The target is a DUF4242 domain-containing protein from a Polyangiaceae bacterium.

Target sequence: MPYFVAEIAGEAGTGLTCVDEQALRGECMRSHGVAWIESYIGTQVDRRICFFEAPDAESVRVALRSIRARFDRVWPAVRLRASEASSAD

Starting binder sequence: GEEMVIAYFESKEDQEAFLKAFKEARKKFPKEFKRYKKAGSAAAIYNFVADYAQREKEKKGGSLHFNPIVIQ

Predicted complex (target, then binder):
């Protein structure tokens, strides 16, 4: 299943987002076939970088809108771990 | 923890080019990939594949742009 990244906007000046882990793991996301894998928050940005597994980018967009997340784009992505990289065939 | 790279792309075409380059580079340079896997370096694997993909694209007069995020 393909991977995607979205940068989800946080509250201004705090680096936090309106969307919490419960929403990202919730039934609204899963009903669209979107599995949240993990998120990363940098100290220099008011955004959370969220990593998803989903059938397509539109599924991610619809799911994120259903939980009222603020985002600009959904990006095709790959995840590389050295232990997993050898099986790309 | 284990080092990870998340790379994201402007388009599905760029993503497919990266994945093709990964498959080709692994076949052409198996010793390098074995070394990077043993070292646990996802960044080294990413950099090797990205360089390979860029060189292959330059042979056709183009260029690629990839956006990695290294996570440890």
């Amino acid at each position: 299943m393909p991977y995607f990244v979205a940068e989800i906007a946080g509250e201004a000046g705090t680096g936090l987002t309106c969307v919490d882990e419960q929403a990202l793991r919730g039934e609204c996301m899963r009903s669209h076939g979107v599995a949240w894998i993990e998120s990363y928050i940098g100290t220099q940005v008011d955004r959370r970088i969220c990593f998803f597994e989903a059938p397509d980018a539109e599924s991610v967009r619809v799911a994120l809108r259903s939980i009222r997340a603020r985002f600009d784009r959904v990006w095709p992505a790959v995840r590389l771990r050295a232990s997993e990289a050898s099986s790309a065939d | 923890g284990e080092e990870m790279v998340i790379a994201y792309f402007e388009s599905k075409e760029d993503q497919e080019a990266f994945l093709k380059a990964f498959k080709e580079a692994r076949k052409k340079f198996p010793k390098e990939f074995k070394r990077y896997k043993k070292a646990g370096s996802a960044a080294a694997i990413y950099n090797f594949v990205a360089d390979y993909a860029q060189r292959e694209k330059e042979k056709k007069g183009g260029s690629l742009h990839f956006n990695p995020i290294v996570i440890q």

All structures and binding outcomes described here were computed, and none was measured in an experiment.

The first mutant combined E2D and V5G, and was predicted to perform far worse than the starting design. In the binder's N-terminal loop, D2 still hydrogen-bonded to target S83 but no longer lay against target R81. On the binder's first strand, G5 kept the backbone hydrogen bond to target L80, while binder F18 lost contact with that leucine. Glycine may have made the strand too flexible, though the changes were not separated. The starting design remained the incumbent.

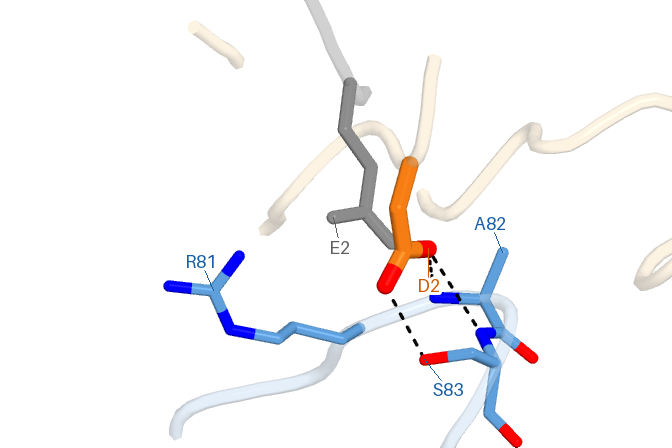
E2D beside target R81, A82 and S83, with the old side chain in gray, the new one in orange and target residues in blue. Only one of the repeated predictions is pictured each time, with dashes for its possible hydrogen bonds; the discussion ignores those that don't recur across predictions.

For the Y8F mutant, predicted affinity held steady. Without its hydroxyl, this first-strand ring still rested on target W75 and A77, and it also reached target V5. The hydroxyl appeared dispensable here, but the change was not kept.

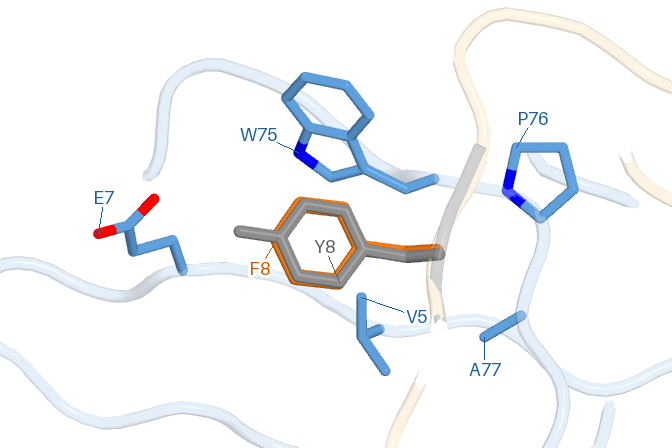
Y8F among target V5, E7, W75 and A77.

With I6F and G40W, the modelled interface bound worse. On the binder's first strand, F6 retained target Y40 and F51 and added target R79, while binder Y8 lost target A77. The binder's loop residue W40 only grazed target A82, as glycine had. The added bulk may have fitted poorly, but the contacts did not show which change was responsible.

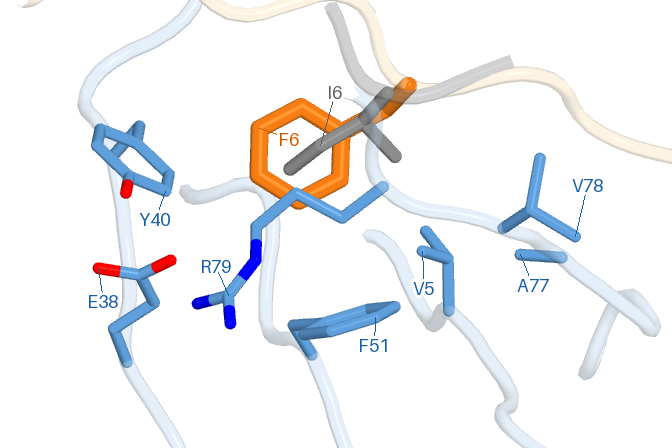
I6F near target V5, Y40, F51 and R79.

E10D and A42L together yielded a far looser predicted binder, with no reliable placement on the target. In the incumbent, loop residue E10 formed a salt bridge with target R73, and A42 on the third helix sat against target R81. A shorter acid could have strained the bridge, or leucine could have crowded a space suited to alanine; this mutant alone could not distinguish the two.

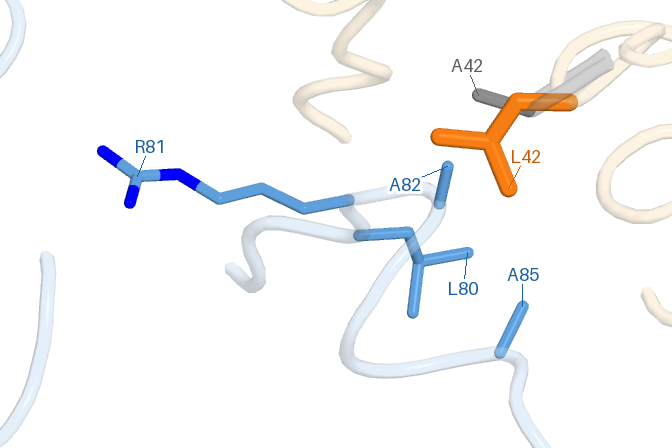
A42L beside target L80, R81, A82 and A85.

The computed consequence of E2W with V5D was a large loss in binding. No dependable complex emerged, so only the old contacts offered clues. Tryptophan removed the binder glutamate that had hydrogen-bonded to target S83. Aspartate, a poor strand former, put a charge where the binder's backbone paired with target L80. Either could have unsettled this end of the interface.

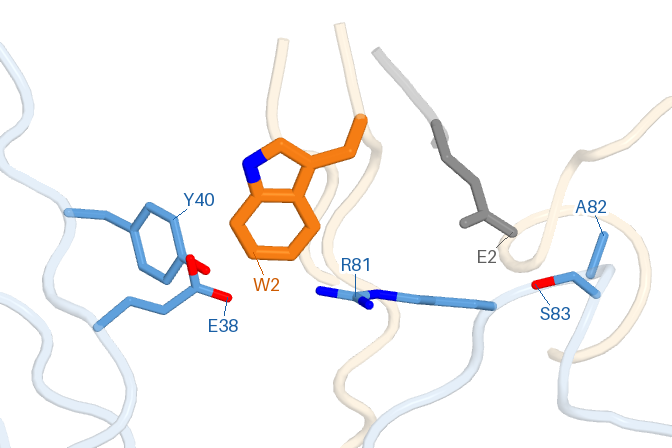
E2W, overlaid on the incumbent's pose, with target E38, Y40, R81, A82 and S83.

Changed by L19N and K37N, the binder was expected to hold the target about as strongly as before. On its first helix, N19 gave up most of leucine's contact with target V78. On its second, N37 kept a hydrogen bond to target S86 but left target S83. Neither original side chain seemed essential, and the incumbent stayed.

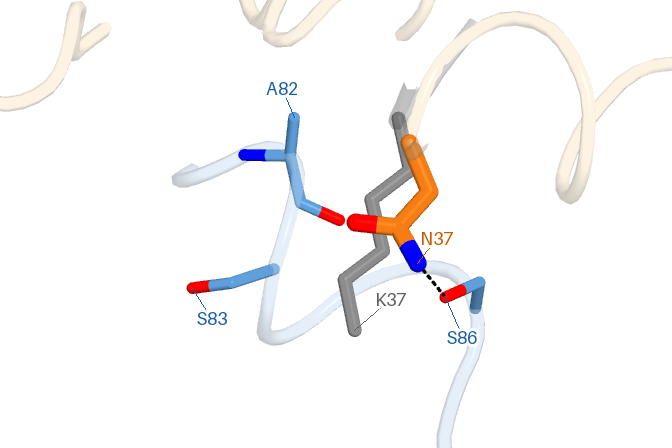
K37N next to target A82, S83 and S86.

The mutant carrying Q15H and K27R performed on a par with the incumbent in the prediction. Both changes lay on the binder's first helix. H15 reproduced glutamine's contact with target P76 and its hydrogen bond to the backbone of target A77, plausibly because both side chains can act as donors. Binder position 27 made no lasting contact with the target in either form.

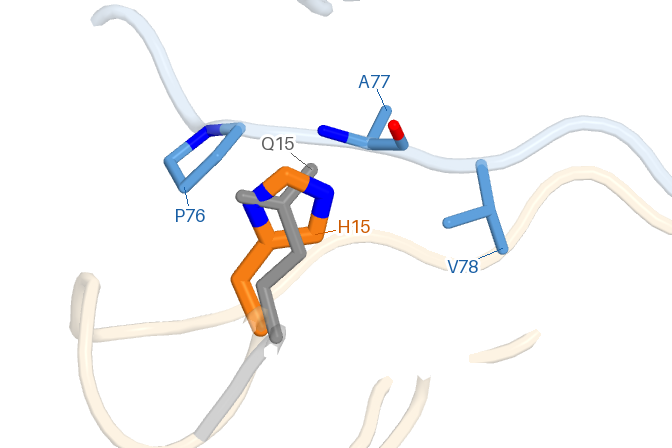
Q15H alongside target P76, A77 and V78.

For I6L, predicted affinity improved. Leucine kept this first-strand position against target Y40 and F51 and extended its contacts to target V5 and R79. Binder Y8 shifted from target A77 toward target E7, and binder F9 settled against target P76, although binder I69 lost target I49. Moving the branch point outward probably let the side chain cover this largely hydrophobic patch better; phenylalanine had reached target R79 but not target V5. This mutant became the incumbent.

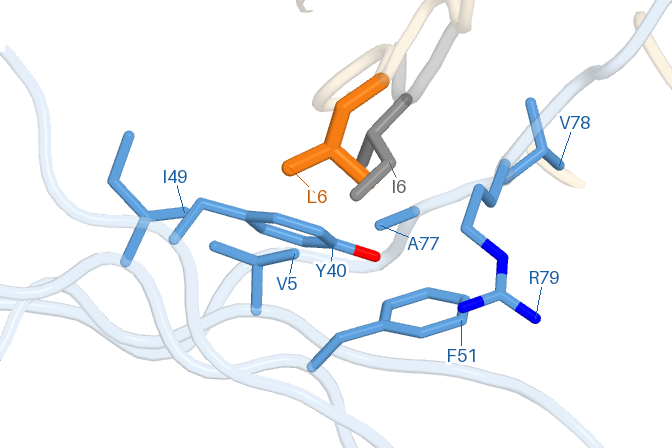
I6L among target V5, Y40, I49, F51 and R79.

With E2I and F9W, the interface was predicted to bind far worse, and its geometry became uncertain. Isoleucine could not supply the side-chain hydrogen bonding of binder E2 to target S83. Binder F9, on the first strand, had paired its backbone with target P76 and fitted against target P76, A77 and V78, where an indole may have been too large. Either change could have caused the loss.

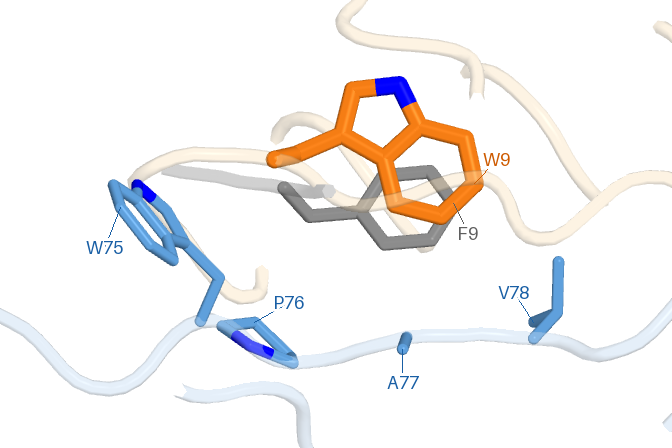
F9W near target W75, P76, A77 and V78.

Y8L with F9W yielded a much looser binder in the prediction, again without a trustworthy pose. Binder Y8 had contacted target V5, E7 and W75 and hydrogen-bonded to that glutamate; leucine offered neither its ring nor its hydroxyl. The recurrence of F9W cast suspicion on tryptophan, although it was never tested alone.

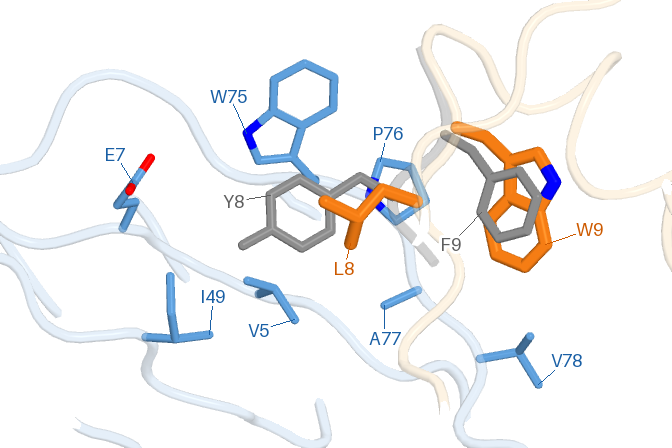
Y8L and F9W with target V5, E7, W75, P76, A77 and V78.

M4E brought a predicted loss in binding. In the incumbent, this first-strand methionine lay against target Y40, R79 and R81. Glutamate formed salt bridges with both arginines but lost the tyrosine, and binder Y8 parted from target E7. Nonpolar coverage here was probably worth more than charge pairing, which must repay the cost of stripping water from the charged groups.

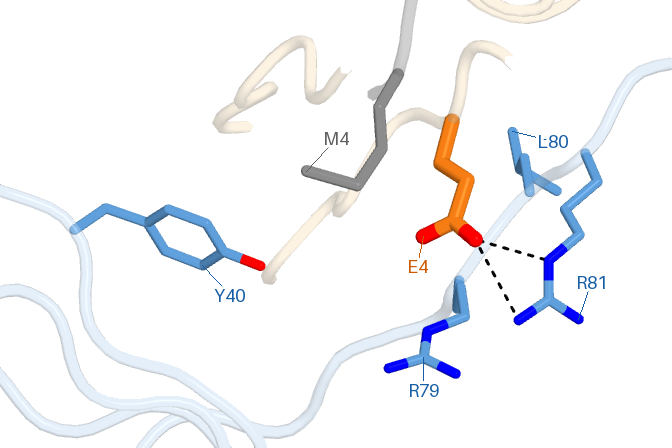
M4E beside target Y40, R79 and R81.

With F9Q alone, the binder was expected to hold the target far less strongly. It could no longer be placed with confidence. Since a flexible, polar side chain had replaced the ring lying against target P76, A77 and V78, the result suggested that binder F9 was a hydrophobic anchor and that backbone pairing there was not enough.

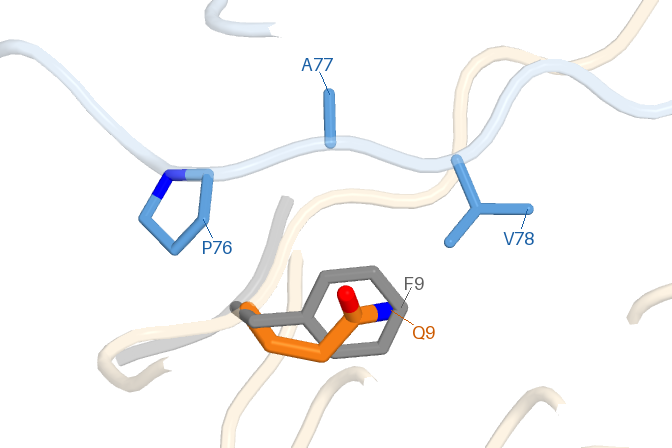
F9Q next to target P76, A77 and V78.

On its own, E10D performed about as well as the incumbent in the prediction. The shorter loop residue preserved the salt bridge to target R73 and added a backbone hydrogen bond to it. The change was not kept, but it pointed to A42L as the likelier cause of the earlier paired loss, with the caveat that the binder had since acquired I6L.

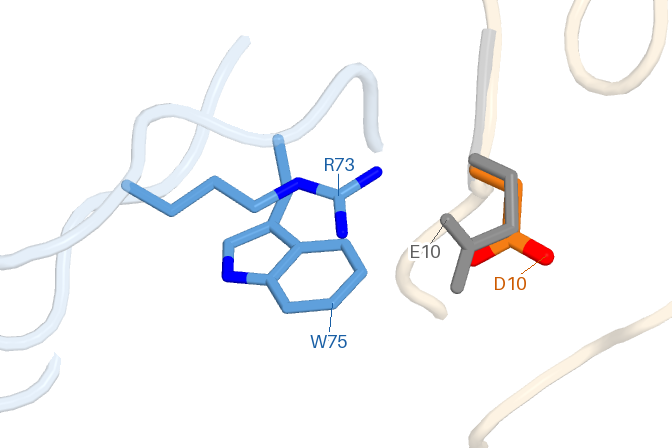
E10D near target R73 and W75.

For M4I with K37I, computed affinity rose. Binder I4 maintained methionine's contacts with target Y40, R79 and R81. On the binder's second helix, I37 exchanged a hydrogen bond to target S86 for packing against target A85 and S86. The gain came even though binder L6 lost target V5 and F51. Isoleucine's preference for strands, the new nonpolar contact, or both may have helped, and both changes passed into the incumbent.

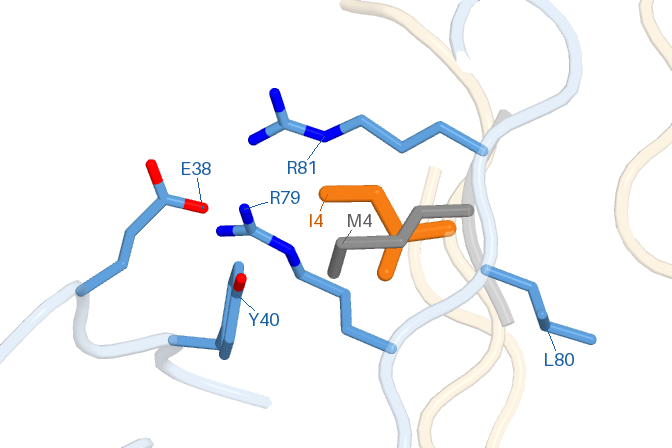
M4I among target E38, Y40, R79 and R81.

With K12E and K57Q, the modelled interface bound better. On the binder's first helix, K12 had only brushed target P76, whereas E12 rested against target F4 and P76. Binder L6 also regained target V5 and F51. Position 57, on the binder's third helix, had no persistent target contact before or after. E12 offered the more direct explanation, but its effect was not isolated, and both changes were carried forward.

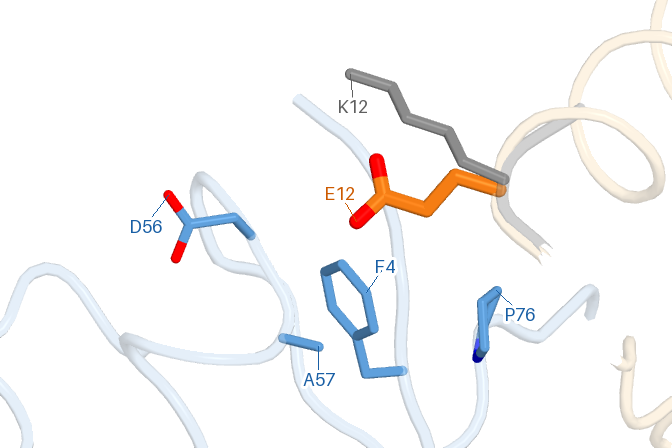
K12E with target F4, D56, A57 and P76.

E3I produced a far weaker predicted binder, with no well-defined complex. Binder E3, in the N-terminal loop, had made only glancing contact with target L80 and R81, so the contacts did not explain the size of the loss. The position may have needed a polar residue to keep the start of the strand in place.

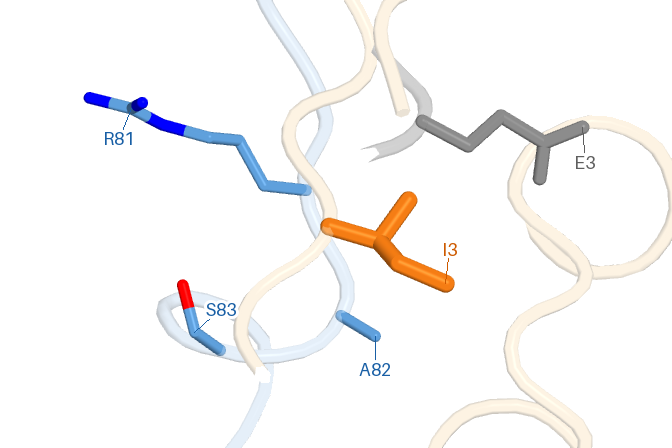
E3I, superimposed on the incumbent's pose, beside target R81, A82 and S83.

The computed effect of G40D with I45M was a loss in binding. The binder's loop residue D40 still only skimmed target A82, and M45 on its third helix touched that alanine as isoleucine had. Binder E2, however, lost its hydrogen bonds to the backbone of target A82 and S83, hinting at a local shift. Both mutants that replaced binder G40 fared worse, but each carried a second change.

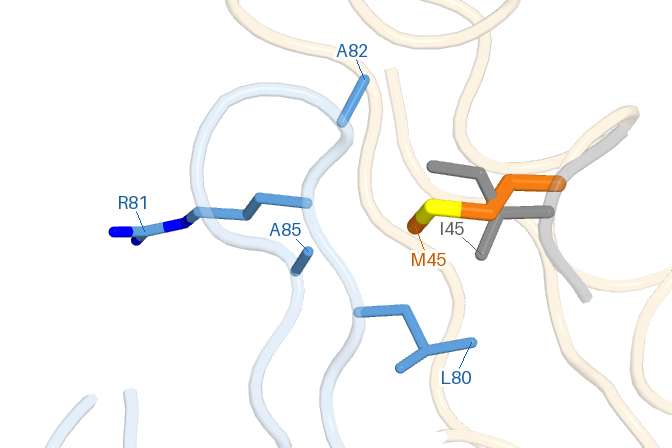
I45M near target L80, R81, A82 and A85.

Changed back by L6I, the binder was predicted to hold the target about as strongly as the incumbent. Isoleucine lost target F51 but now reached target V5 and R79 as well as Y40, which it had not done in the starting design. That may explain why leucine's earlier advantage had faded. Binder Y8 lost target V5 and E7, while binder I69 recovered target I49. The incumbent kept L6.

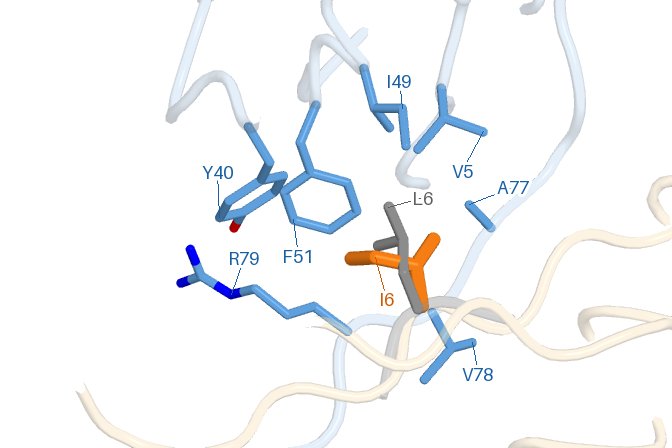
L6I among target V5, Y40, I49, F51 and R79.

The best design overall carried M4I, I6L, K12E, K37I and K57Q. It was predicted to bind far better than the starting design, through a confidently modelled interface.

Final binder sequence: GEEIVLAYFESEEDQEAFLKAFKEARKKFPKEFKRYIKAGSAAAIYNFVADYAQREQEKKGGSLHFNPIVIQ

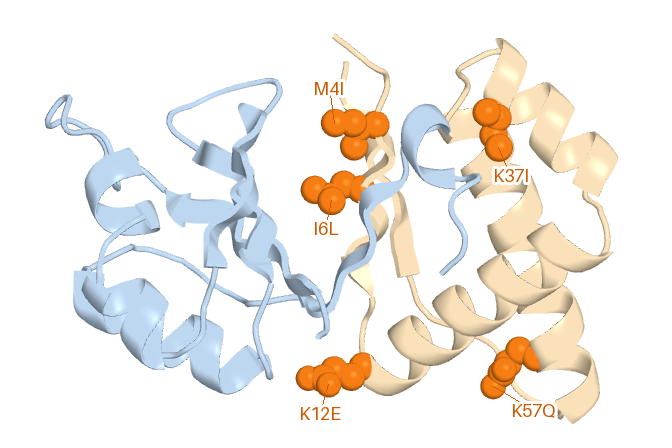
The whole final complex, with the target in pale blue, the binder in pale orange and side chains that differ from the start as orange spheres.

The predictions favored a binder whose first strand paired with the target's, joining the backbones of binder V5, A7 and F9 to target L80, V78 and P76. Along that binder strand, they favored a nonpolar residue at position 4 against target Y40, R79 and R81; leucine at 6, or isoleucine in the later background, reaching target V5 and Y40; an aromatic ring at 8 against target W75; and, most clearly, phenylalanine at 9. Acidic residues flanked the strand: binder E2 hydrogen-bonded to target S83, binder E3 mattered despite little contact, and either acid at binder position 10 paired with target R73. On the helices, binder E12 near target F4 and P76 and binder I37 near target A85 and S86 accompanied gains, each alongside another change.

The predictions disfavored glutamine at binder position 9, isoleucine at 3, and glutamate at 4 despite its salt bridges. On the weaker evidence of paired changes, they also argued against replacing binder E2 or G40, placing glycine or aspartate at position 5, and enlarging binder F9 or A42.